# Reshaping a nanobody against a MerR-type domain

The target was a bacterial protein containing a MerR-type helix-turn-helix domain, a fold known for binding DNA. The site lay mostly on helices, with a loop near the N-terminus alongside.

Target sequence: MEMRDDDATWSISDLAGRFDLPTHVLRHWEDLGLLEPQRNASGYRRYGHDDLVRVAVIQRNKLAGMTLEQIGVLLDADARDRHEVLEAHLRDLEERRIALERSREMTEHALRCRAHDITACPRFASAVEDLVEGRRHPGLTRA

Starting nanobody: EVQLVESGGGLVQAGGSLRLSCVASGIILSDSFIAWYRQPPGNERDWVATIYGKTTFYADSVKGRFTVSRDNAKNTLYLQMNSLEPEDTATYYCWDFFNNIWGQGTLVTVSS

This is the structural model for those sequences.
């Protein structure tokens, strides 16, 4: 990304409101070192475009299940154990993807078996039995 | 794969208006961090505007004249440019931050 002379800045109240966050959340992230806003001559925080990017990264990765500590590692190329932290997050994301796929499949079975008790549906019961007995089903068994 | 394709550029007289489009594929537009940048002839790319979710941000040089918007049904971002000035002459790019993908750009020329 190439940035030139961008003087646009926002107050903490304006930025927090735009991201639908309380202002104390932005201060907390600053205390943790995730944000480093400039201060104007009166001592008030001023956020620039790079801070918008950082807030967006923090928000998106919190929603994806990263802790603020892990997000700090993501945002700092020199962080200790960075590779291991990011690989652990990728494994967690894959586990969540598989869980979502299992839920999607069960939902599809429920729709197809609406005319029957879903617990008596052969395809649903077989998929559940495979999970209970440890057998892998291509759409239900990925960890 | 993510692709961004800009269109809508052209020649316009000072004071006129243009609407640029950025058609996205391979992403969910409402869940994106997308920005408009412009590169004046012989210069570096400058930030113009950003949209993230329902929130928009503008560079001071375009605030009040440019508006970014989104049509989720067409998976398209727009940049409405009003009260154009010769200094707005540039190639305009859209950029998806999360995938780090740029479009190929669309040229806007504003004549005096």
């Amino acid at each position: 990304m190439e940035m030139r002379d961008d003087d646009a800045t926002w107050s903490i109240s304006d930025l927090a409101g735009r991201f639908d966050l309380p202002t104390h959340v932005l201060r907390h992230w600053e205390d943790l070192g995730l944000l480093e806003p400039q201060r104007n001559a009166s001592g008030y925080r001023r956020y620039g475009h790079d801070d918008l990017v950082r807030v967006a990264v923090i928000q998106r990765n919190k929603l994806a299940g990263m802790t603020l500590e892990q997000i700090g590692v993501l945002l700092d190329a020199d962080a200790r154990d960075r590779h291991e932290v990011l690989e652990a997050h990728l494994r967690d994301l894959e586990e969540r993807r598989i869980a979502l796929e299992r839920s999607r499949e069960m939902t599809e079975h429920a729709l197809r078996c609406r005319a029957h008790d879903i617990t008596a549906c052969p395809r649903f019961a077989s998929a559940v039995e495979d999970l209970v007995e440890g057998r892998r089903h291509p759409g239900l068994t990925r960890a | 794969e993510v692709q961004l394709v800009e269109s809508g550029g052209g020649l316009v007289q000072a004071g006129g208006s243009l609407r640029l489009s950025c058609v996205a594929s391979g992403i969910i537009l409402s869940d994106s961090f997308i920005a408009w940048y412009r590169q004046p002839p012989g210069n570096e790319r400058d930030w113009v505007a950003t949209i993230y979710g329902k929130t928009t941000f503008y560079a001071d040089s375009v605030k009040g004249r440019f508006t970014v918007s989104r049509d989720n049904a067409k998976n398209t971002l727009y940049l409405q440019m009003n009260s154009l000035e010769p200094e707005d002459t540039a190639t305009y790019y859209c950029w998806d931050f999360f995938n780090n993908i740029w479009g190929q750009g669309t040229l806007v020329t504003v004549s005096s």

Every structure and binding verdict here came from computation rather than experiment. Residues are numbered sequentially along each chain, not by an antibody scheme.

The site combined the target's hydrophobic Trp10, Phe19, Leu52, Val53, Ala56 and Val57 with the charged Arg4, Arg18 and Arg60. Each step mutated the baseline, the best design so far. All mutated residues belong to the nanobody, and their contact partners to the target.

## Ser33 and Thr95

The first step put serine in place of Phe33, which rested on Val53 and Ala56, and threonine in place of Trp95, which touched Met1. This binder was predicted to fall far short of the baseline, the starting design. No reliable pose emerged. Trading aromatic rings for small polar groups probably removed too much hydrophobic surface.

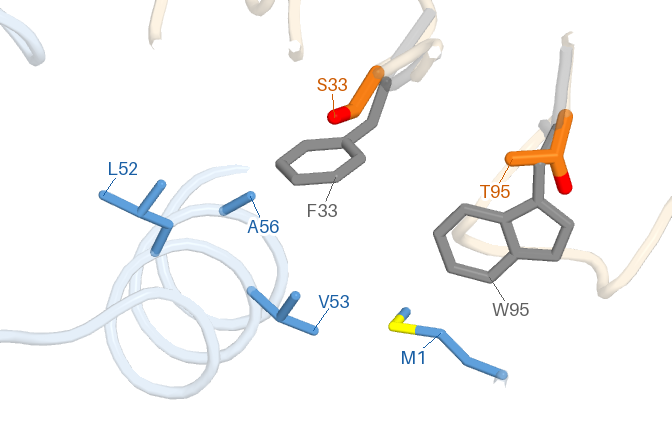
Ser33 and Thr95 laid onto the earlier pose near Met1, Leu52, Val53 and Ala56, with old side chains gray, new ones orange and target residues blue. Here and below, any dashes link polar atoms that lie close in one sampled model; a bond that most other predictions lack is treated as absent in the text.

## Pro31 and Ser55

Proline went in place of Asp31 in CDR1, and serine in place of Thr55 in CDR2. Asp31 had a salt bridge and a backbone hydrogen bond to Arg60, while Thr55 lay against Arg18 and hydrogen-bonded to its backbone. The predicted complex was tighter, and the pair became the baseline.

Pro31 gave up the salt bridge but kept the backbone bond and reached Leu63. Ser55 preserved threonine's contacts, and Tyr52 gained a hydrogen bond to Gln59. Either mutation could have been responsible.

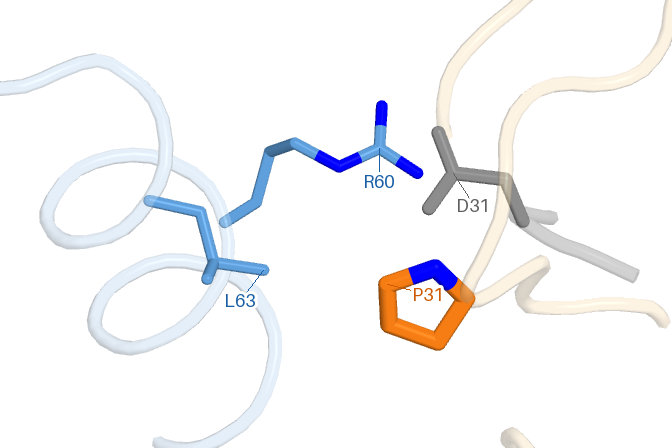
Proline in place of Asp31, beside the target's Arg60 and Leu63.

## Ile31 and Tyr57

Next came isoleucine in place of Pro31, which met Arg60 and Leu63, and tyrosine in place of Phe57, which nestled among Trp10, Arg18, Phe19 and Leu52. The pair presumably made a far inferior binder, and it could not be placed reliably. A hydroxyl may suit that largely hydrophobic pocket poorly, though isoleucine could also have disturbed CDR1.

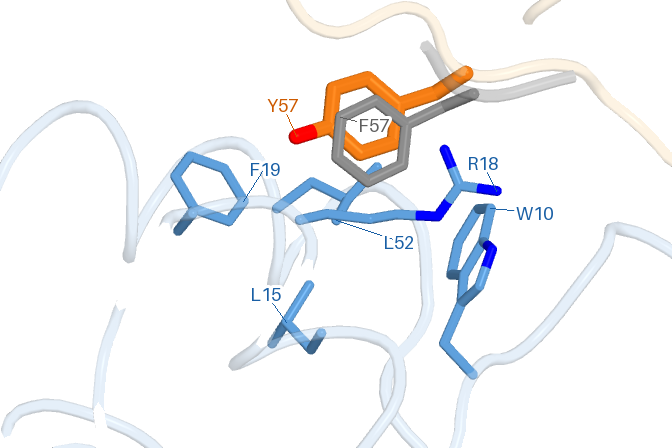
Tyrosine in place of Phe57, with the target's Trp10, Leu15, Arg18, Phe19 and Leu52.

## Leu97

This step put leucine in place of Phe97, a CDR3 residue leaning on Val53 and Val57. The mutation benefited predicted binding and joined the baseline. Leucine touched the same valines, which suggested that the ring was more bulk than this spot needed.

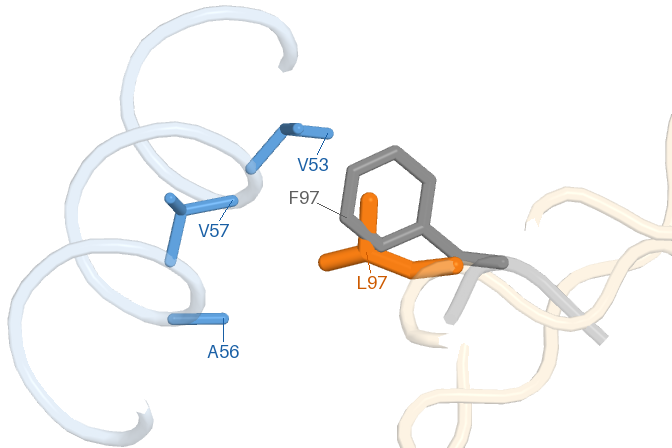
Leucine in place of Phe97, facing the target's Val53, Ala56 and Val57.

## Asp57

Aspartate went in place of Phe57, in the pocket of Trp10, Arg18, Phe19 and Leu52. The variant was predicted to bind much less strongly than the baseline.

Asp57 formed a salt bridge with Arg18 and a hydrogen bond to Trp10, but lost Phe19 and Leu52. The bonds from Tyr52 to Gln59 and Thr56 to Arg18 also disappeared. Pairing charges apparently could not replace filling the pocket.

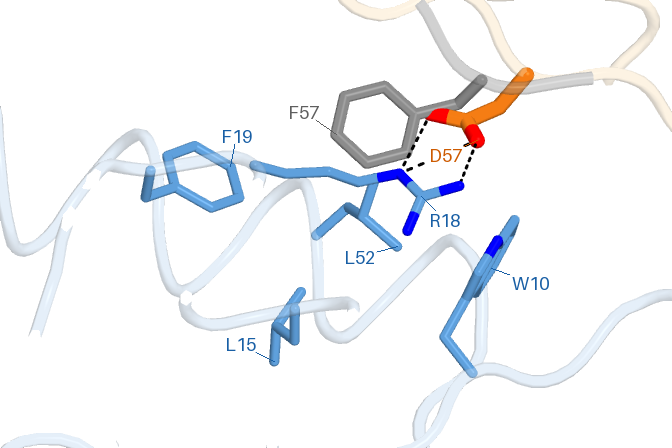
Aspartate in place of Phe57, among the target's Trp10, Leu15, Arg18, Phe19 and Leu52.

## Leu33 and Ala55

Leucine went in place of Phe33, which now covered Leu52, Val53 and Ala56, and alanine in place of Ser55, which bonded to Arg18's backbone. Modelled recognition of the target was poorer, so the baseline stood. Leu33 reached only Val53, and Ala55 had no hydroxyl to make the bond. Either loss could explain the decline.

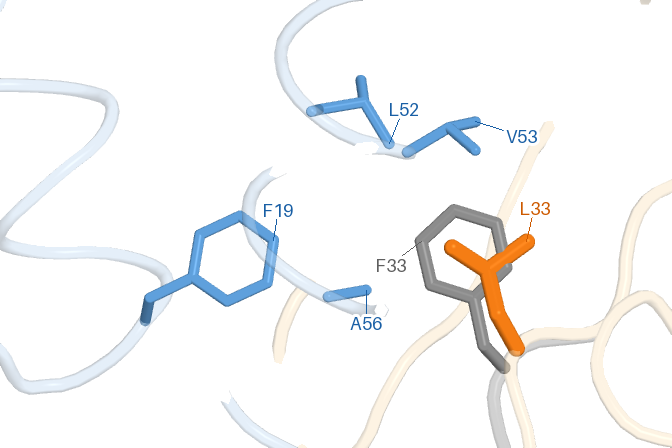
Leucine in place of Phe33, near the target's Phe19, Leu52, Val53 and Ala56.

## Met57 and Phe58

This step paired methionine in place of the pocket residue Phe57 with phenylalanine in place of Tyr58, which only grazed Ala8 and Trp10. The binder underperformed the baseline badly in the prediction. Phe58 stayed peripheral, while Met57 kept Trp10, Arg18 and Leu52 but missed Phe19. Losing that aromatic pairing seemed the likelier cause.

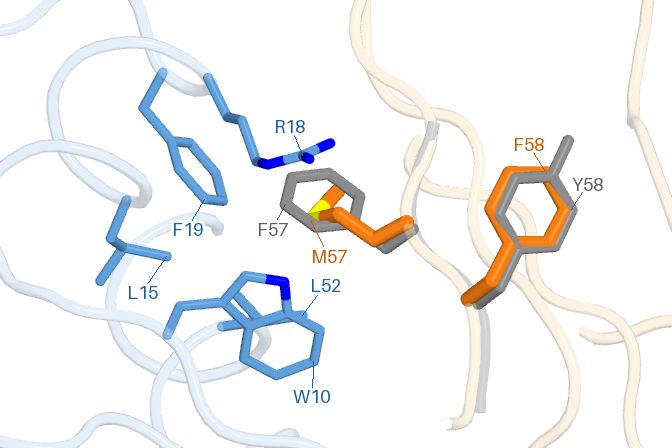
Met57 and Phe58, with the target's Trp10, Leu15, Arg18, Phe19 and Leu52.

## Ser58 and Tyr97

Serine went in place of the peripheral Tyr58, and tyrosine in place of Leu97, which sat on Val53 and Val57. The modelled complex was likely much looser. Ser58 remained marginal, and Tyr97 touched only Val53. A bulky, polar-tipped ring may fit poorly there, although losing Tyr58 could have mattered too.

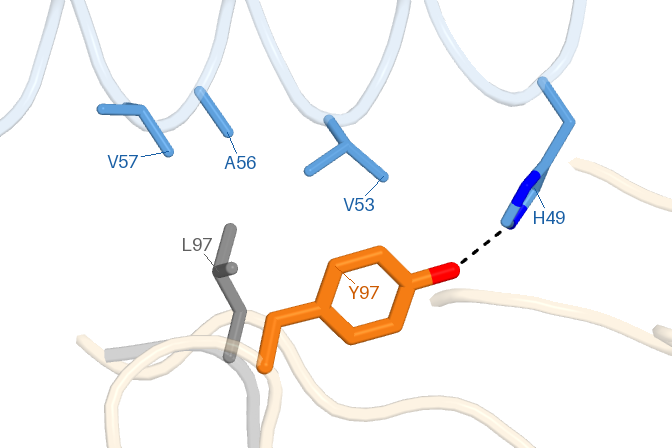
Tyrosine in place of Leu97, near the target's His49, Val53, Ala56 and Val57.

## Gln55 and Phe97

Glutamine went in place of Ser55, the partner of Arg18's backbone, and phenylalanine in place of Leu97, on the valines. Together they were expected to make the binder far inferior to the baseline.

Phe97 kept both valines but undid an earlier gain. Gln55, perhaps too long, lost the backbone bond, and Tyr52 let go of Gln59. Both mutations plausibly contributed.

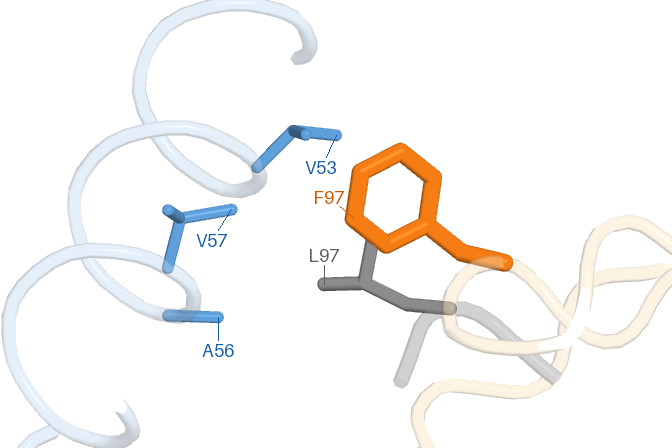
Phenylalanine in place of Leu97, facing the target's Val53, Ala56 and Val57.

## Phe52 and Thr97

Next came phenylalanine in place of Tyr52, which touched Phe19 and Ala56 and bonded to Gln59, and threonine in place of Leu97, on Val53 and Val57. The pair was very harmful to predicted binding. Phe52 retained only Phe19, and Thr97 scarcely reached the valines. Contacts thinned at both positions, so neither could be singled out.

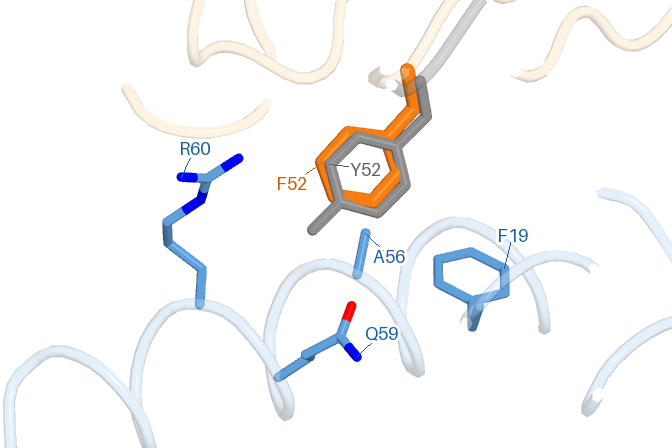
Phenylalanine in place of Tyr52, with the target's Phe19, Ala56, Gln59 and Arg60.

## Tyr33 and Leu57

Tyrosine went in place of Phe33, over Leu52, Val53 and Ala56, and leucine in place of Phe57, in the Trp10 and Phe19 pocket. The variant was computed to bind far less strongly, and it yielded no trustworthy pose. An added hydroxyl on one hydrophobic patch and a missing ring on the other may each have hurt.

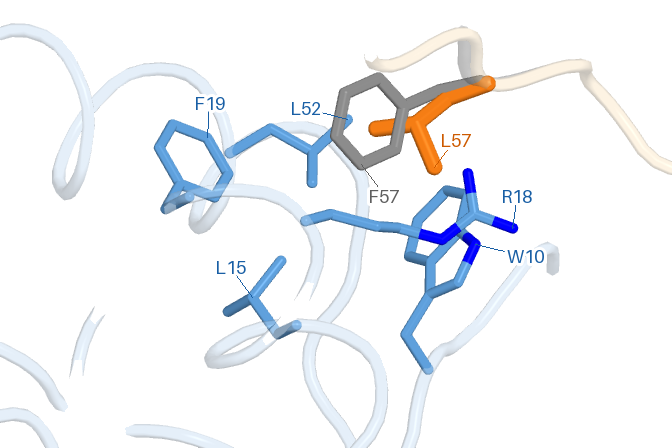
Leucine in place of Phe57, laid onto the earlier pose among the target's Trp10, Leu15, Arg18, Phe19 and Leu52.

## Phe52 and Ile57

This step combined phenylalanine in place of Tyr52 with isoleucine in place of Phe57, both of which touched Phe19. Predicted recognition was much poorer. The binder shifted, with Ile57 losing Phe19 and Phe52 leaving Ala56 and Gln59 for Arg18 and Leu52. The ring may have slid toward an underfilled pocket.

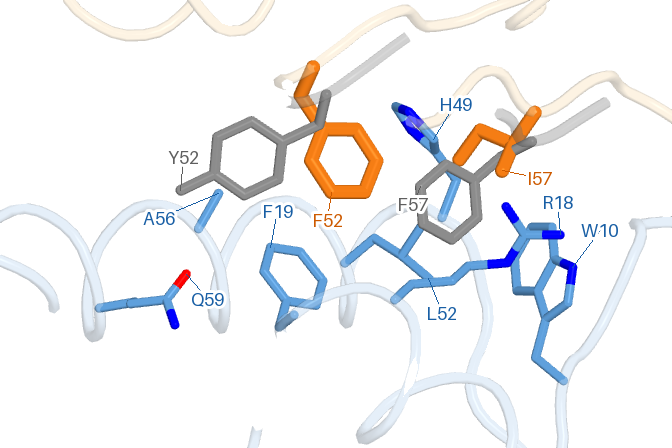
Phe52 and Ile57, with the target's Trp10, Arg18, Phe19, His49, Leu52, Ala56 and Gln59.

## Val52 and Trp98

Valine went in place of Tyr52, which met Phe19, Ala56 and Gln59, and tryptophan in place of Phe98, which lay against Ala56 and Arg60. In the model, this binder trailed the baseline by a wide margin. Val52 kept only Phe19 and Trp98 only Arg60. Both had come away from Ala56, a plausible source of the drop.

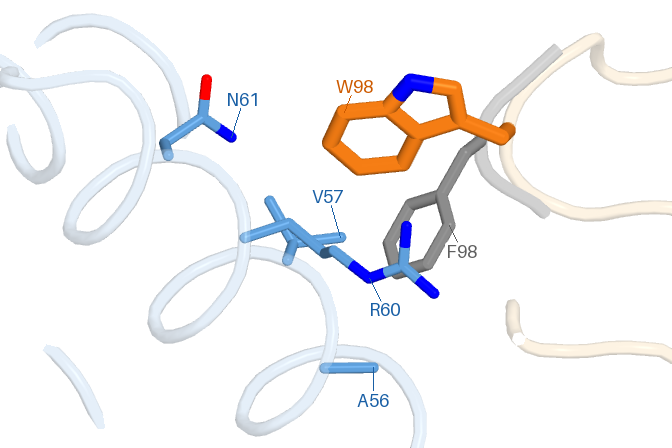
Tryptophan in place of Phe98, near the target's Ala56, Val57, Arg60 and Asn61.

## Met97

Methionine went in place of Leu97, on Val53 and Val57. The predicted complex was looser than the baseline's. Met97 kept both valines and added Ala56, so the contacts did not explain the result.

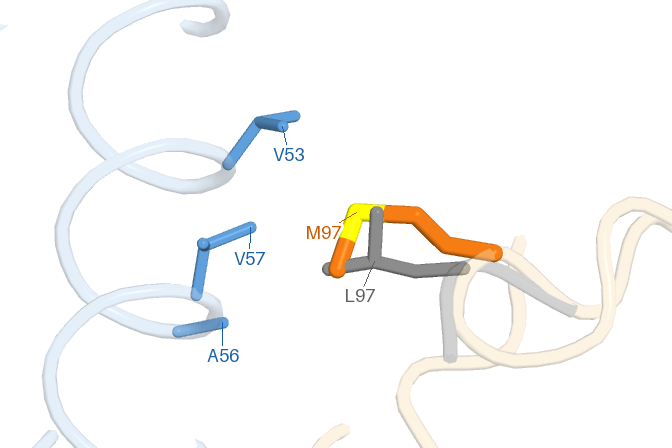
Methionine in place of Leu97, facing the target's Val53, Ala56 and Val57.

## Asp31 and Gly97

Aspartate went in place of Pro31, which by now only brushed Arg60, and glycine in place of Leu97, on the valines. The pair presumably made a superior binder, and it became the baseline.

Asp31 restored the backbone bond to Arg60. Gly97 hardly touched Val53, but neighboring Phe98 gained Val57, perhaps given room by the missing side chain. Tyr52's bond to Gln59 was lost, so it was apparently dispensable. Neither mutation was tested alone.

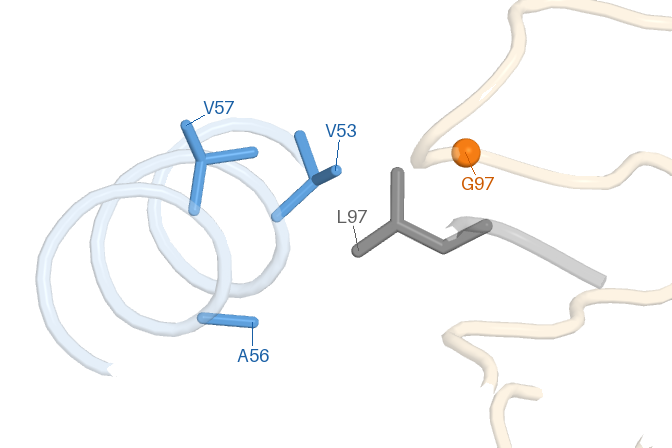
Glycine in place of Leu97, near the target's Val53, Ala56 and Val57.

## The resulting design

The Asp31 and Gly97 variant was the best overall, with a confidently modelled interface and far better predicted binding than the start. It differed from the start only by serine in place of Thr55 and glycine in place of Phe97.

Final nanobody: EVQLVESGGGLVQAGGSLRLSCVASGIILSDSFIAWYRQPPGNERDWVATIYGKSTFYADSVKGRFTVSRDNAKNTLYLQMNSLEPEDTATYYCWDGFNNIWGQGTLVTVSS

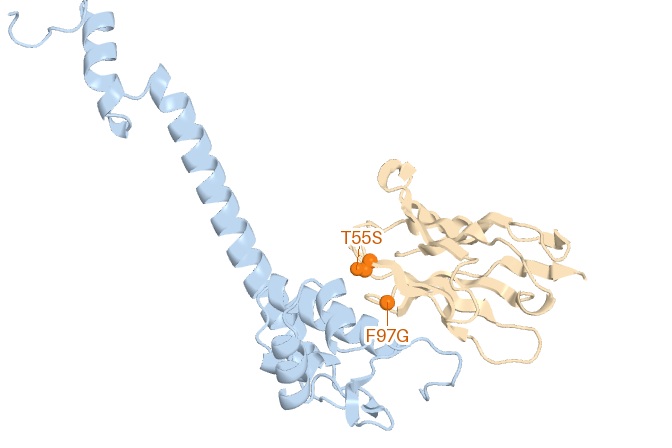
The final complex, with the target pale blue, the binder pale orange and the side chains that differ from the start as orange spheres.

## What this target wants

The predictions favored aromatic residues over the target's hydrophobic surface. The binder's Phe57 filled the pocket of Trp10, Arg18, Phe19 and Leu52, while Phe33 covered Leu52, Val53 and Ala56. Tyr52 met Phe19 and Ala56, and Phe98 spanned Ala56, Val57 and Arg60. Every variant replacing one of these fared worse, though only Phe57 was changed alone. The binder's Trp47 and Trp95 added contacts with Trp10 and His49, and with Val53, respectively.

Polar anchors completed the modelled interface. A small hydroxyl side chain at binder position 55 bonded to the backbone of the target's Arg18. The backbones of the binder's Thr56 and Asp31 held Arg18 and Arg60, and its Asp46 formed a salt bridge with Arg4.

At binder position 97, the predictions favored leucine over phenylalanine or methionine, and the best design had glycine there alongside Asp31. They argued against long or bulky side chains at 97, against giving up the hydroxyl at 55, and against trading the ring at 57 for a charge.